# Reading the interface between a minibinder and PyrR

The target was the bifunctional protein PyrR from the Terrabacteria group, a regulator of pyrimidine biosynthesis. Its site was a mostly helical surface bearing both positive and negative charges.

Target sequence: MPAKTIMDNAQIKRAVTRMTHEILEKHKGSENIVLLGIKTRGEHLAKKIQEKIAEIEGITLPTGTIDISGFRDDRPEDVNTENAVVVDTDFSDKSVVIVDDVLETGRTIRAAIDAILNTARPTMISLAILVDRGHRELPIRPDYIGKNIPTSKSEKVSVKVEEVDQESSVTIL

Starting minibinder, 65 residues: MDFDGEYTDPRTIAAAQTYLFDSLAEIYKKGNRELYRRIFAFGRKDTVDVDELKQLVKDAQELLQ

Computed backbone of the complex, before any changes:
């Protein structure tokens, strides 16, 4: 059936703005926050949050990436954690916020948590997700949600961000 | 801002929402935590309640003028 636009660029920007303020409210400011975006679209979303916080509080948060392209659910200990998480700060005893575009089963987030914990021991790990489409297979809930979009398993959620896709939208195919 | 009485136009509704969320930084600085959190609750809803949007915009405009 035809694609259905669920969020246009303005709606995505408003969602990111709201989530950013929610993160700040929960942390009572920004001093101990580290942002880690899951490649590929999560890193651009994390950058948007970093930029918004800089506008609000004048502080550029440490922001990095998590690359779980080599993720193996059956062999998590084989992931090279030194290469998976890239950030220019030691996040020991910091509050880490994972940023990603779509949450479905939770397996990507579990892999990201494993990579983080193999690198350092943050005080807290929380989760910011632009789209929660349901169909969870693990007990993982986002702390900050852009939009909750109930879907059937046969529907495909497509998140586009300007930096990768030359446009910004969320559609169901 | 001239959002009153025109909330039947989708472009007006979208502009009002953009104004509201762009105002969050100023609302935070003014210290009105009740309004700040009401905007969060509004933003989490699956559908746009136009009457609620109008009231939030009015409250934000009053605070920030």
């Amino acid at each position: 059936m035809p694609a259905k636009t669920i969020m246009d660029n303005a709606q995505i920007k408003r969602a990111v703005t709201r989530m950013t303020h929610e993160i700040l409210e929960k942390h009572k400011g920004s001093e101990n926050i580290v942002l880690l975006g899951i490649k590929t679209r999560g890193e651009h979303l994390a950058k948007k949050i970093q930029e918004k916080i800089a506008e609000i509080e004048g502080i550029t948060l440490p922001t990095g990436t998590i690359d779980i392209s080599g993720f193996r659910d059956d062999r998590p200990e084989d992931v090279n954690t030194e290469n998976a998480v890239v950030v220019d700060t030691d996040f020991s005893d910091k509050s880490v916020v994972i940023v990603d575009d779509v949450l479905e089963t939770g397996r990507t987030i579990r892999a990201a948590i494993d990579a983080i914990l193999n690198t350092a021991r943050p005080t807290m790990i929380s989760l910011a997700i632009l789209v929660d489409r349901g169909h969870r297979e693990l007990p993982i809930r986002p702390d900050y949600i852009g939009k909750n979009i109930p879907t059937s398993k046969s529907e495909k959620v497509s998140v586009k961000v300007e930096e990768v896709d030359q446009e910004s939208s969320v559609t169901i195919l | 801002m001239d959002f009153d009485g025109e909330y039947t136009d989708p472009r007006t509704i979208a502009a009002a929402q953009t104004y509201l969320f762009d105002s969050l930084a100023e609302i935070y600085k003014k210290g009105n935590r009740e309004l700040y959190r009401r905007i969060f609750a509004f933003g989490r809803k699956d559908t746009v309640d136009v009457d609620e949007l109008k009231q939030l915009v009015k409250d934000a405009q009053e605070l920030l003028q």

All structures and binding effects described here were computed, and none was measured.

At the start, binder helix 1 met target R14 through A14, Q17, T18 and F21, and target H21 through L24. Helix 2 presented R33, Y36, R37, F40 and R44 to the stretch around target H21, E22 and E25. Every substitution was made in the binder, and each variant was compared with the baseline, the best design up to that point.

## 1. Y28→E/R44→N

This variant's predicted affinity sank below the baseline. Binder R44 had formed a salt bridge with target E22, while binder Y28 had only grazed target E25 and E57. Neutral asparagine cannot keep that bridge, a plausible cost, but the variant could not be placed reliably on the target.

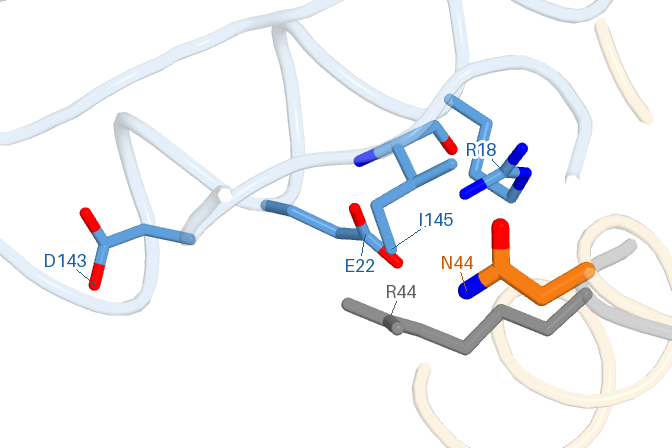
R44→N overlaid on the earlier pose near target R18 and E22, with the old side chain gray, the new one orange and target residues blue. These views use one predicted model apiece and draw its polar contacts as dashes; the text counts only contacts that most of the models share.

## 2. A14→E/Y28→F

With A14→E/Y28→F, modelled binding worsened. The backbone of binder A14 had hydrogen-bonded to target R14, and binder Y28 had sat at the rim. Glutamate might seem a natural partner for that arginine, but no dependable pose emerged to explain the loss.

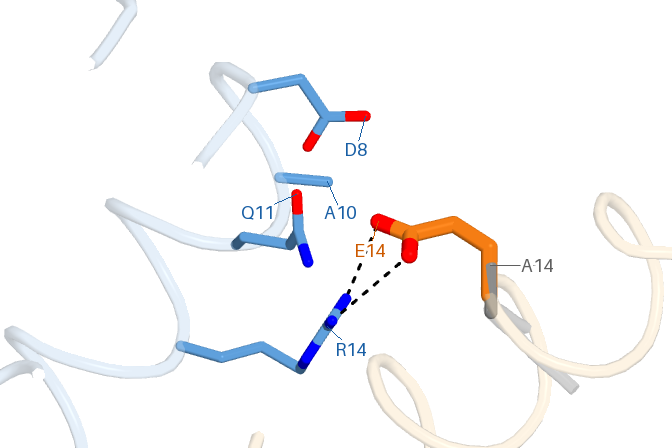
A14→E beside target D8, Q11 and R14.

## 3. F21→Q/A25→N

F21→Q/A25→N produced weaker predicted binding. Binder F21 had rested against target R14, and binder A25 had brushed target H21 and I56. Polar amides may have suited this face of helix 1 poorly, although the new contacts were uncertain.

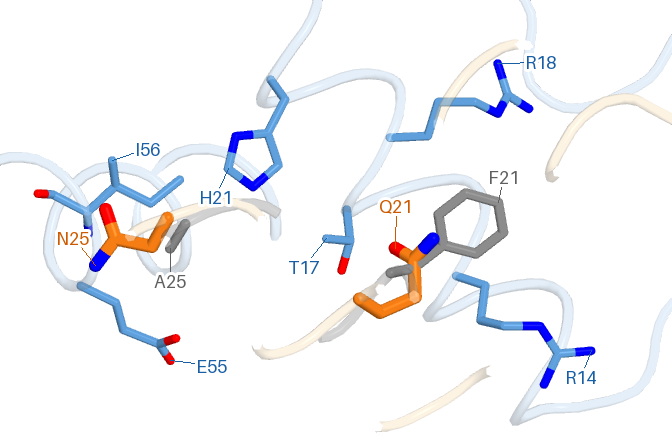
F21→Q/A25→N among target R14, H21 and I56.

## 4. D4→S/R11→E

This variant was expected to bind far more tightly, and it became the baseline. Neither binder position 4, in a loop, nor position 11, in helix 1, touched the target consistently before or after, so direct contacts did not explain the gain. A more negative binder may have suited the site's arginines.

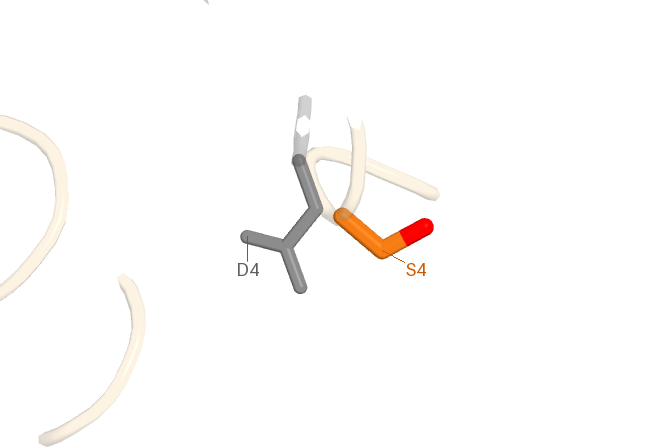
D4→S, with no target residue near enough to draw.

## 5. T18→G/R44→W

The computed affinity of T18→G/R44→W fell far below the baseline, with no trustworthy pose. Binder T18 had hydrogen-bonded to target R14, and binder R44 had paired with target E22 while lying against target R18. Glycine lacks the hydroxyl and tends to destabilize helices, and tryptophan lacks the charge, so either could have hurt.

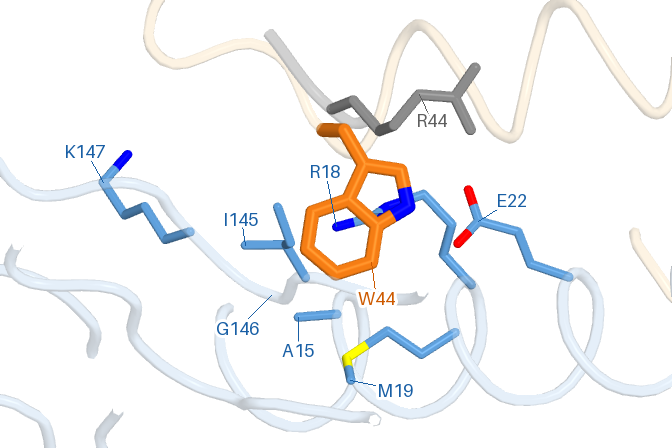
R44→W overlaid on the earlier pose, near target R18, E22 and K147.

## 6. A14→G/A25→R/D46→E

Under these substitutions, predicted binding worsened. Binder position 14 skimmed target R14 before and after, and binder R25 gained a hydrogen bond to the backbone of target E55. However, the backbone hydrogen bond between binder loop residue D46 and target K147 gave way to glancing contacts. That loss, or glycine's flexibility, may have outweighed the gain.

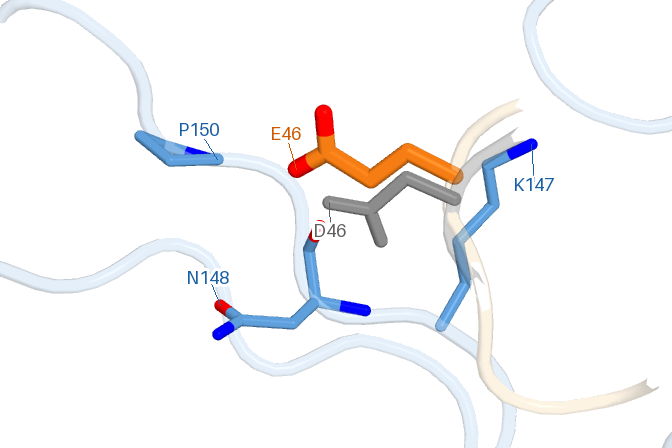
D46→E beside target K147, N148 and P150.

## 7. F21→E/F40→Y

F21→E/F40→Y gave far weaker modelled binding and no reliable placement. Binder F21 had covered target R14 and R18, and binder F40 had lain across target H21, E22 and E25. Both substitutions put polar groups into packed positions, where shedding water may have been costly.

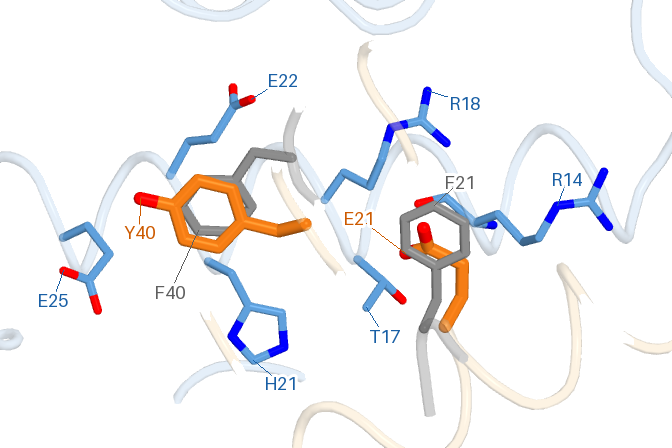
F21→E/F40→Y facing target R14, R18, H21, E22 and E25.

## 8. Q17→F/L24→F

This variant was predicted to bind far less tightly than the baseline. In helix 1, binder Q17 had leaned on target R14, and binder L24 on target H21. Rigid rings may have crowded these spots, but the pose was too uncertain to tell.

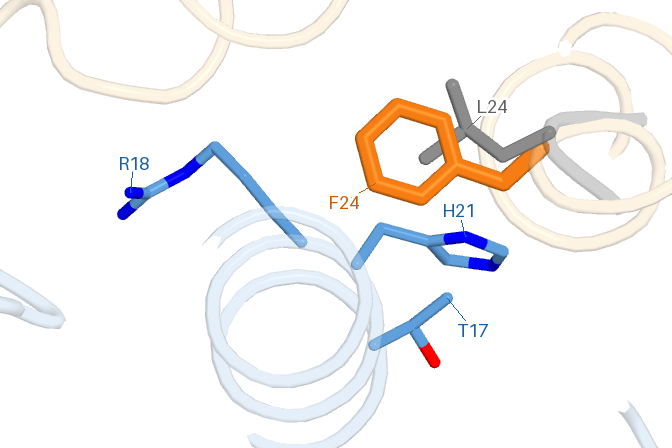
L24→F overlaid on the earlier pose, near target T17, R18 and H21.

## 9. F21→W/R37→A

The predicted affinity of F21→W/R37→A dropped far below the baseline, leaving the pose unresolved. Tryptophan may have been too large where binder F21 had met target R14 and R18. Alanine also removed the side chain through which binder R37 had formed a salt bridge with target E25.

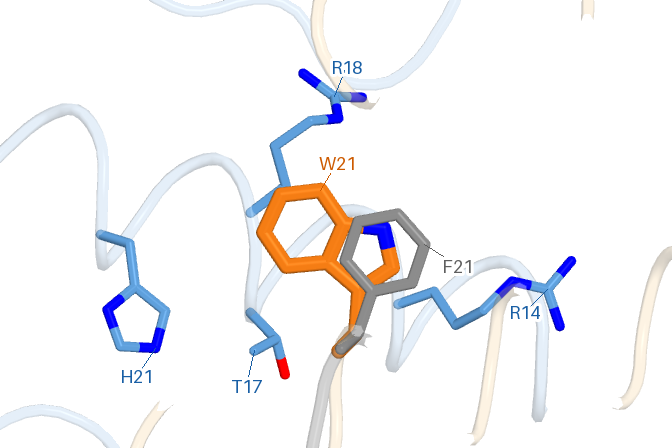
F21→W beside target R14, T17, R18 and H21.

## 10. Q17→L/F40→L/G43→A

With this combination, computed binding worsened. Binder L17 still packed against target R14, binder L40 shifted onto target R18 and H21, and binder A43 gained packing and a backbone hydrogen bond with target R18. Further contacts formed elsewhere, but binder T18 lost its hydrogen bond to target R14, and binder F21 left target R18. The new contacts apparently did not repay those losses.

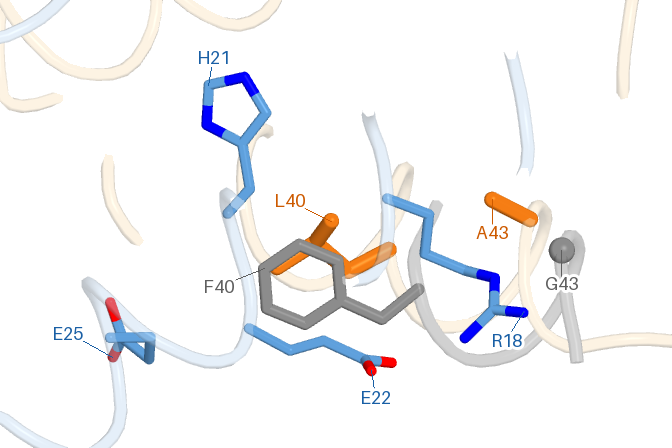
F40→L/G43→A near target R18, H21, E22 and E25.

## 11. Q17→W/L24→Q

Q17→W/L24→Q led to far weaker predicted binding, without a credible pose. It added bulk where binder Q17 had met target R14, and polarity where binder L24 had met target H21. Either might have spoiled the fit.

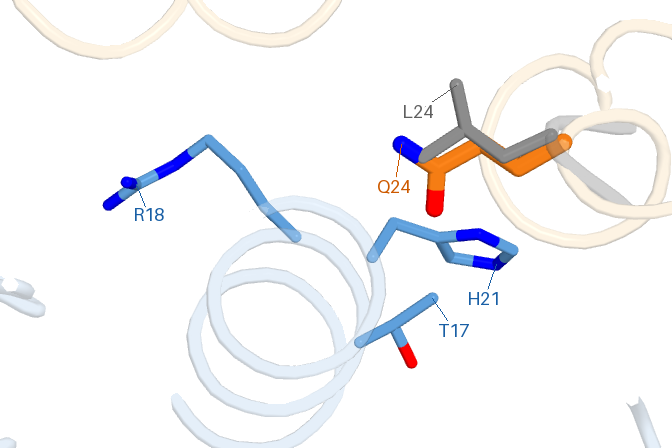
L24→Q overlaid on the earlier pose, near target T17, R18 and H21.

## 12. A25→Y/Y28→N

This variant was expected to bind far less tightly, and its placement was uncertain. Binder A25 had lightly touched target H21 and I56, as binder Y28 had target E57. A light contact need not mean spare room, and tyrosine may have overfilled position 25.

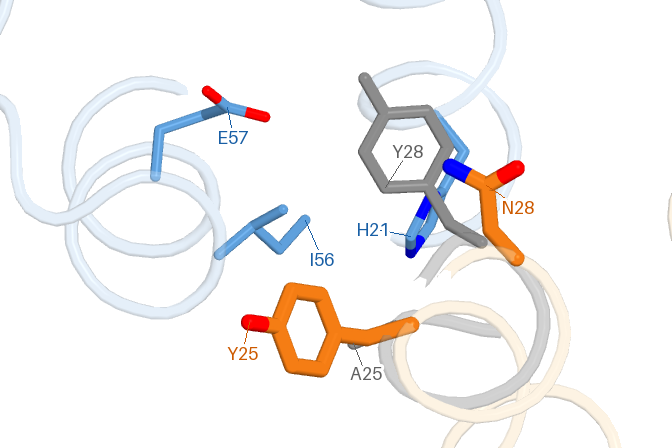
A25→Y/Y28→N near target H21, I56 and E57.

## 13. A14→R/F21→A/F40→L

This variant's predicted affinity rose above the baseline, and its substitutions were carried forward. Binder A21 still reached target R14, and binder L40 settled against target R18 and E22. Binder G43 gained a backbone hydrogen bond to target R18, and binder R44 gained packing on target E22.

Smaller side chains may have let helix 2 seat better, despite the like charges of binder R14 and target R14 lying close together. F40→L had also appeared in variant 10, so it did not guarantee a gain.

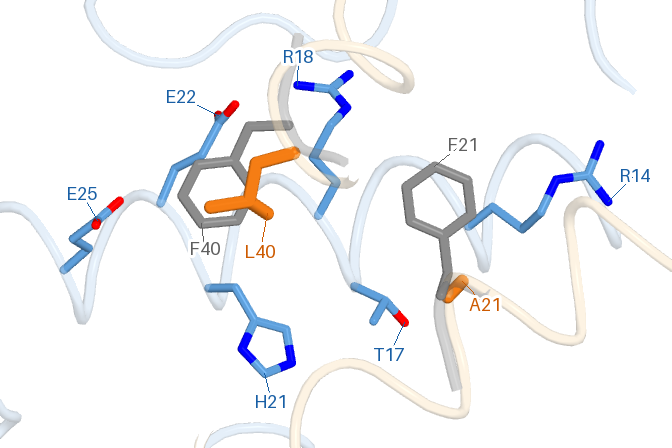
F21→A/F40→L facing target R14, R18, H21 and E22.

## 14. M1→P/R37→H

With M1→P/R37→H, modelled binding improved, giving a new baseline. Binder position 1 made no lasting target contact in either form. Binder H37 kept the packing against target E25 and replaced the salt bridge with a hydrogen bond, suggesting that a polar partner could suffice there.

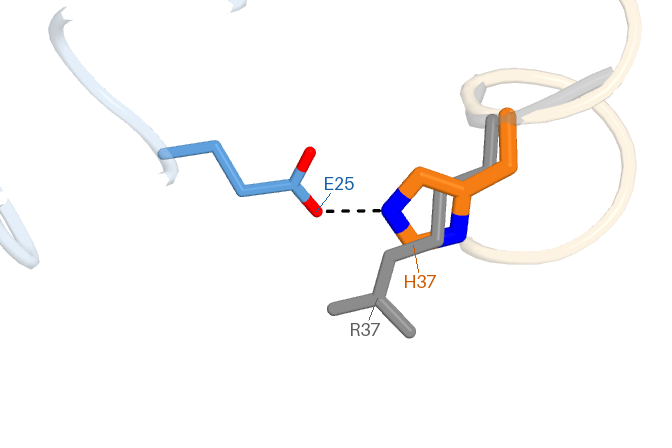
R37→H beside target E25.

## 15. L24→Q/L40→Y

L24→Q/L40→Y produced far weaker computed binding and no dependable pose. Binder L24 and L40 had rested on target H21 and E22, respectively. Each replacement residue had featured in an earlier large loss, consistent with a preference for nonpolar side chains at these positions.

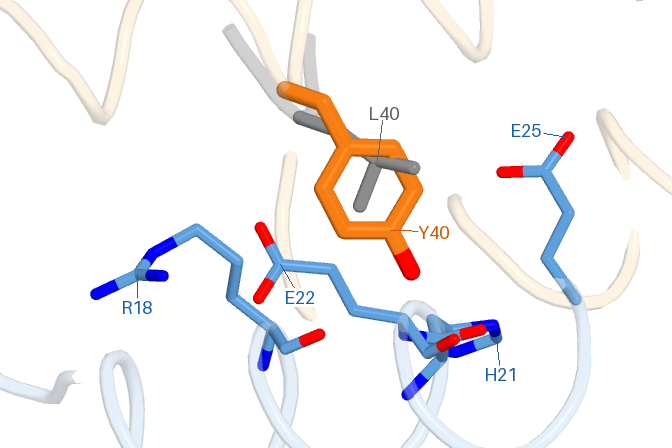
L40→Y overlaid on the earlier pose, near target R18, H21, E22 and E25.

## 16. T18→D/L24→Y/G43→Y

This variant was predicted to bind far less tightly and could not be positioned reliably. Binder T18 and the backbone of binder G43 had hydrogen-bonded to target R14 and R18, respectively, while binder L24 had contacted target H21. The bulky tyrosines may have prevented such a close approach.

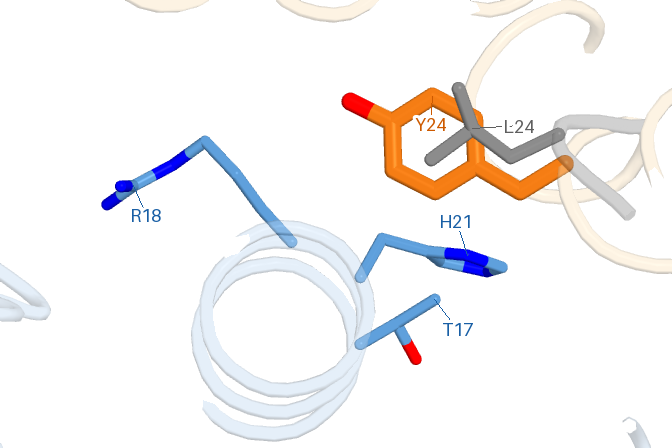
L24→Y beside target T17, R18 and H21.

## 17. Q17→W/A21→H

The modelled affinity of Q17→W/A21→H sank far below the baseline. Binder Q17 and A21, a helical turn apart, had both pressed against target R14. Rings may have left that arginine too little room, though no firm pose was available to confirm it.

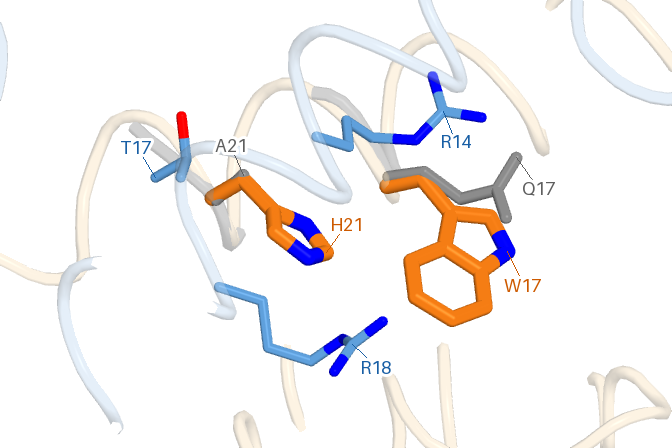
Q17→W/A21→H near target R14, T17 and R18.

## 18. A15→E/Q17→L/G43→A

Here predicted binding worsened greatly. Binder position 15 still made no steady contact, and binder L17 kept the packing on target R14. Binder A43 lay against target R18 without glycine's backbone hydrogen bond, binder L40 left target E22, and binder R44 sat near the like charge of target R18. Even an added methyl group may have disturbed helix 2, but G43→A was never tested without Q17→L.

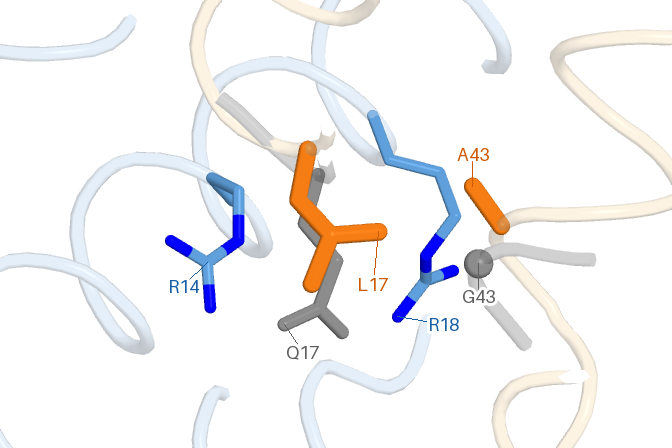
Q17→L/G43→A near target R14 and R18.

## 19. R14→A/Q55→E

R14→A/Q55→E produced tighter predicted binding and was kept. Binder R14 had only grazed target D8 and R14, whereas the restored alanine made a backbone hydrogen bond to target R14. Binder position 55, in helix 3, had no stable contact before or after. Removing positive charge near the target arginine plausibly helped, though the two effects were not separated.

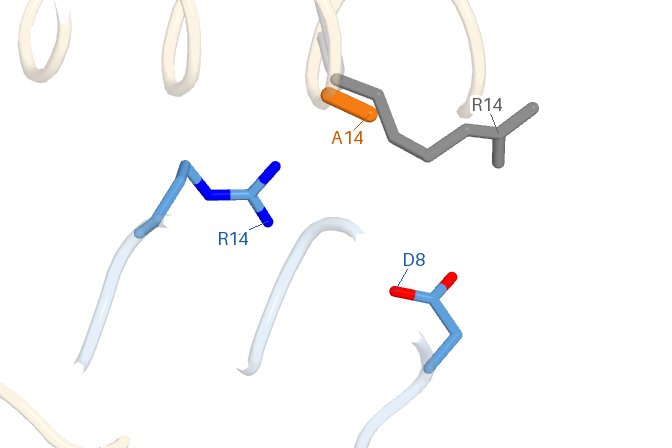
Binder R14→A beside target D8 and R14.

## What the predictions favored

Variant 19 was the best design overall, with predicted binding far better than the start. It carried M1→P/D4→S/R11→E/F21→A/R37→H/F40→L/Q55→E, and its interface was modelled with confidence.

Final sequence: PDFSGEYTDPETIAAAQTYLADSLAEIYKKGNRELYHRILAFGRKDTVDVDELKELVKDAQELLQ

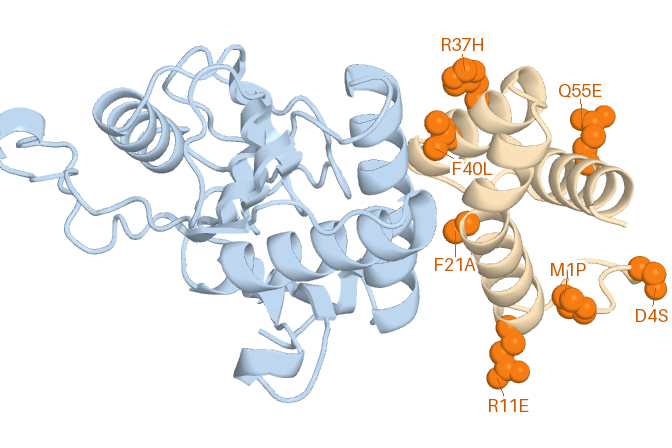
The final complex, with the target pale blue, the binder pale orange and side chains that differ from the start as orange spheres.

Every variant combined substitutions, so preferences at single positions remained inferences. On binder helix 1, the predictions favored modest side chains around target R14: alanine at 14 with its backbone hydrogen bond, Q17 and A21 for packing, and T18 for hydrogen bonding. Binder L24 supplied a nonpolar surface for target H21.

On helix 2, they favored aromatic, hydrogen-bonding Y36 against target H21, with positive R33 and polar H37 facing target E25. Nonpolar L40 and positive R44 served target E22, while tiny G43 offered its backbone to target R18. Binder R33 and Y36 were never varied, so their case rested on contacts alone. Away from the interface, glutamate accompanied gains at binder positions 11 and 55, but a large loss at 15.

The predictions disfavored variants with aromatic rings at binder positions 17 or 24, polar residues at 21 or 24, tryptophan at 21, tyrosine at 40, or larger side chains at 25 or 43, as well as those that gave up T18 or R44.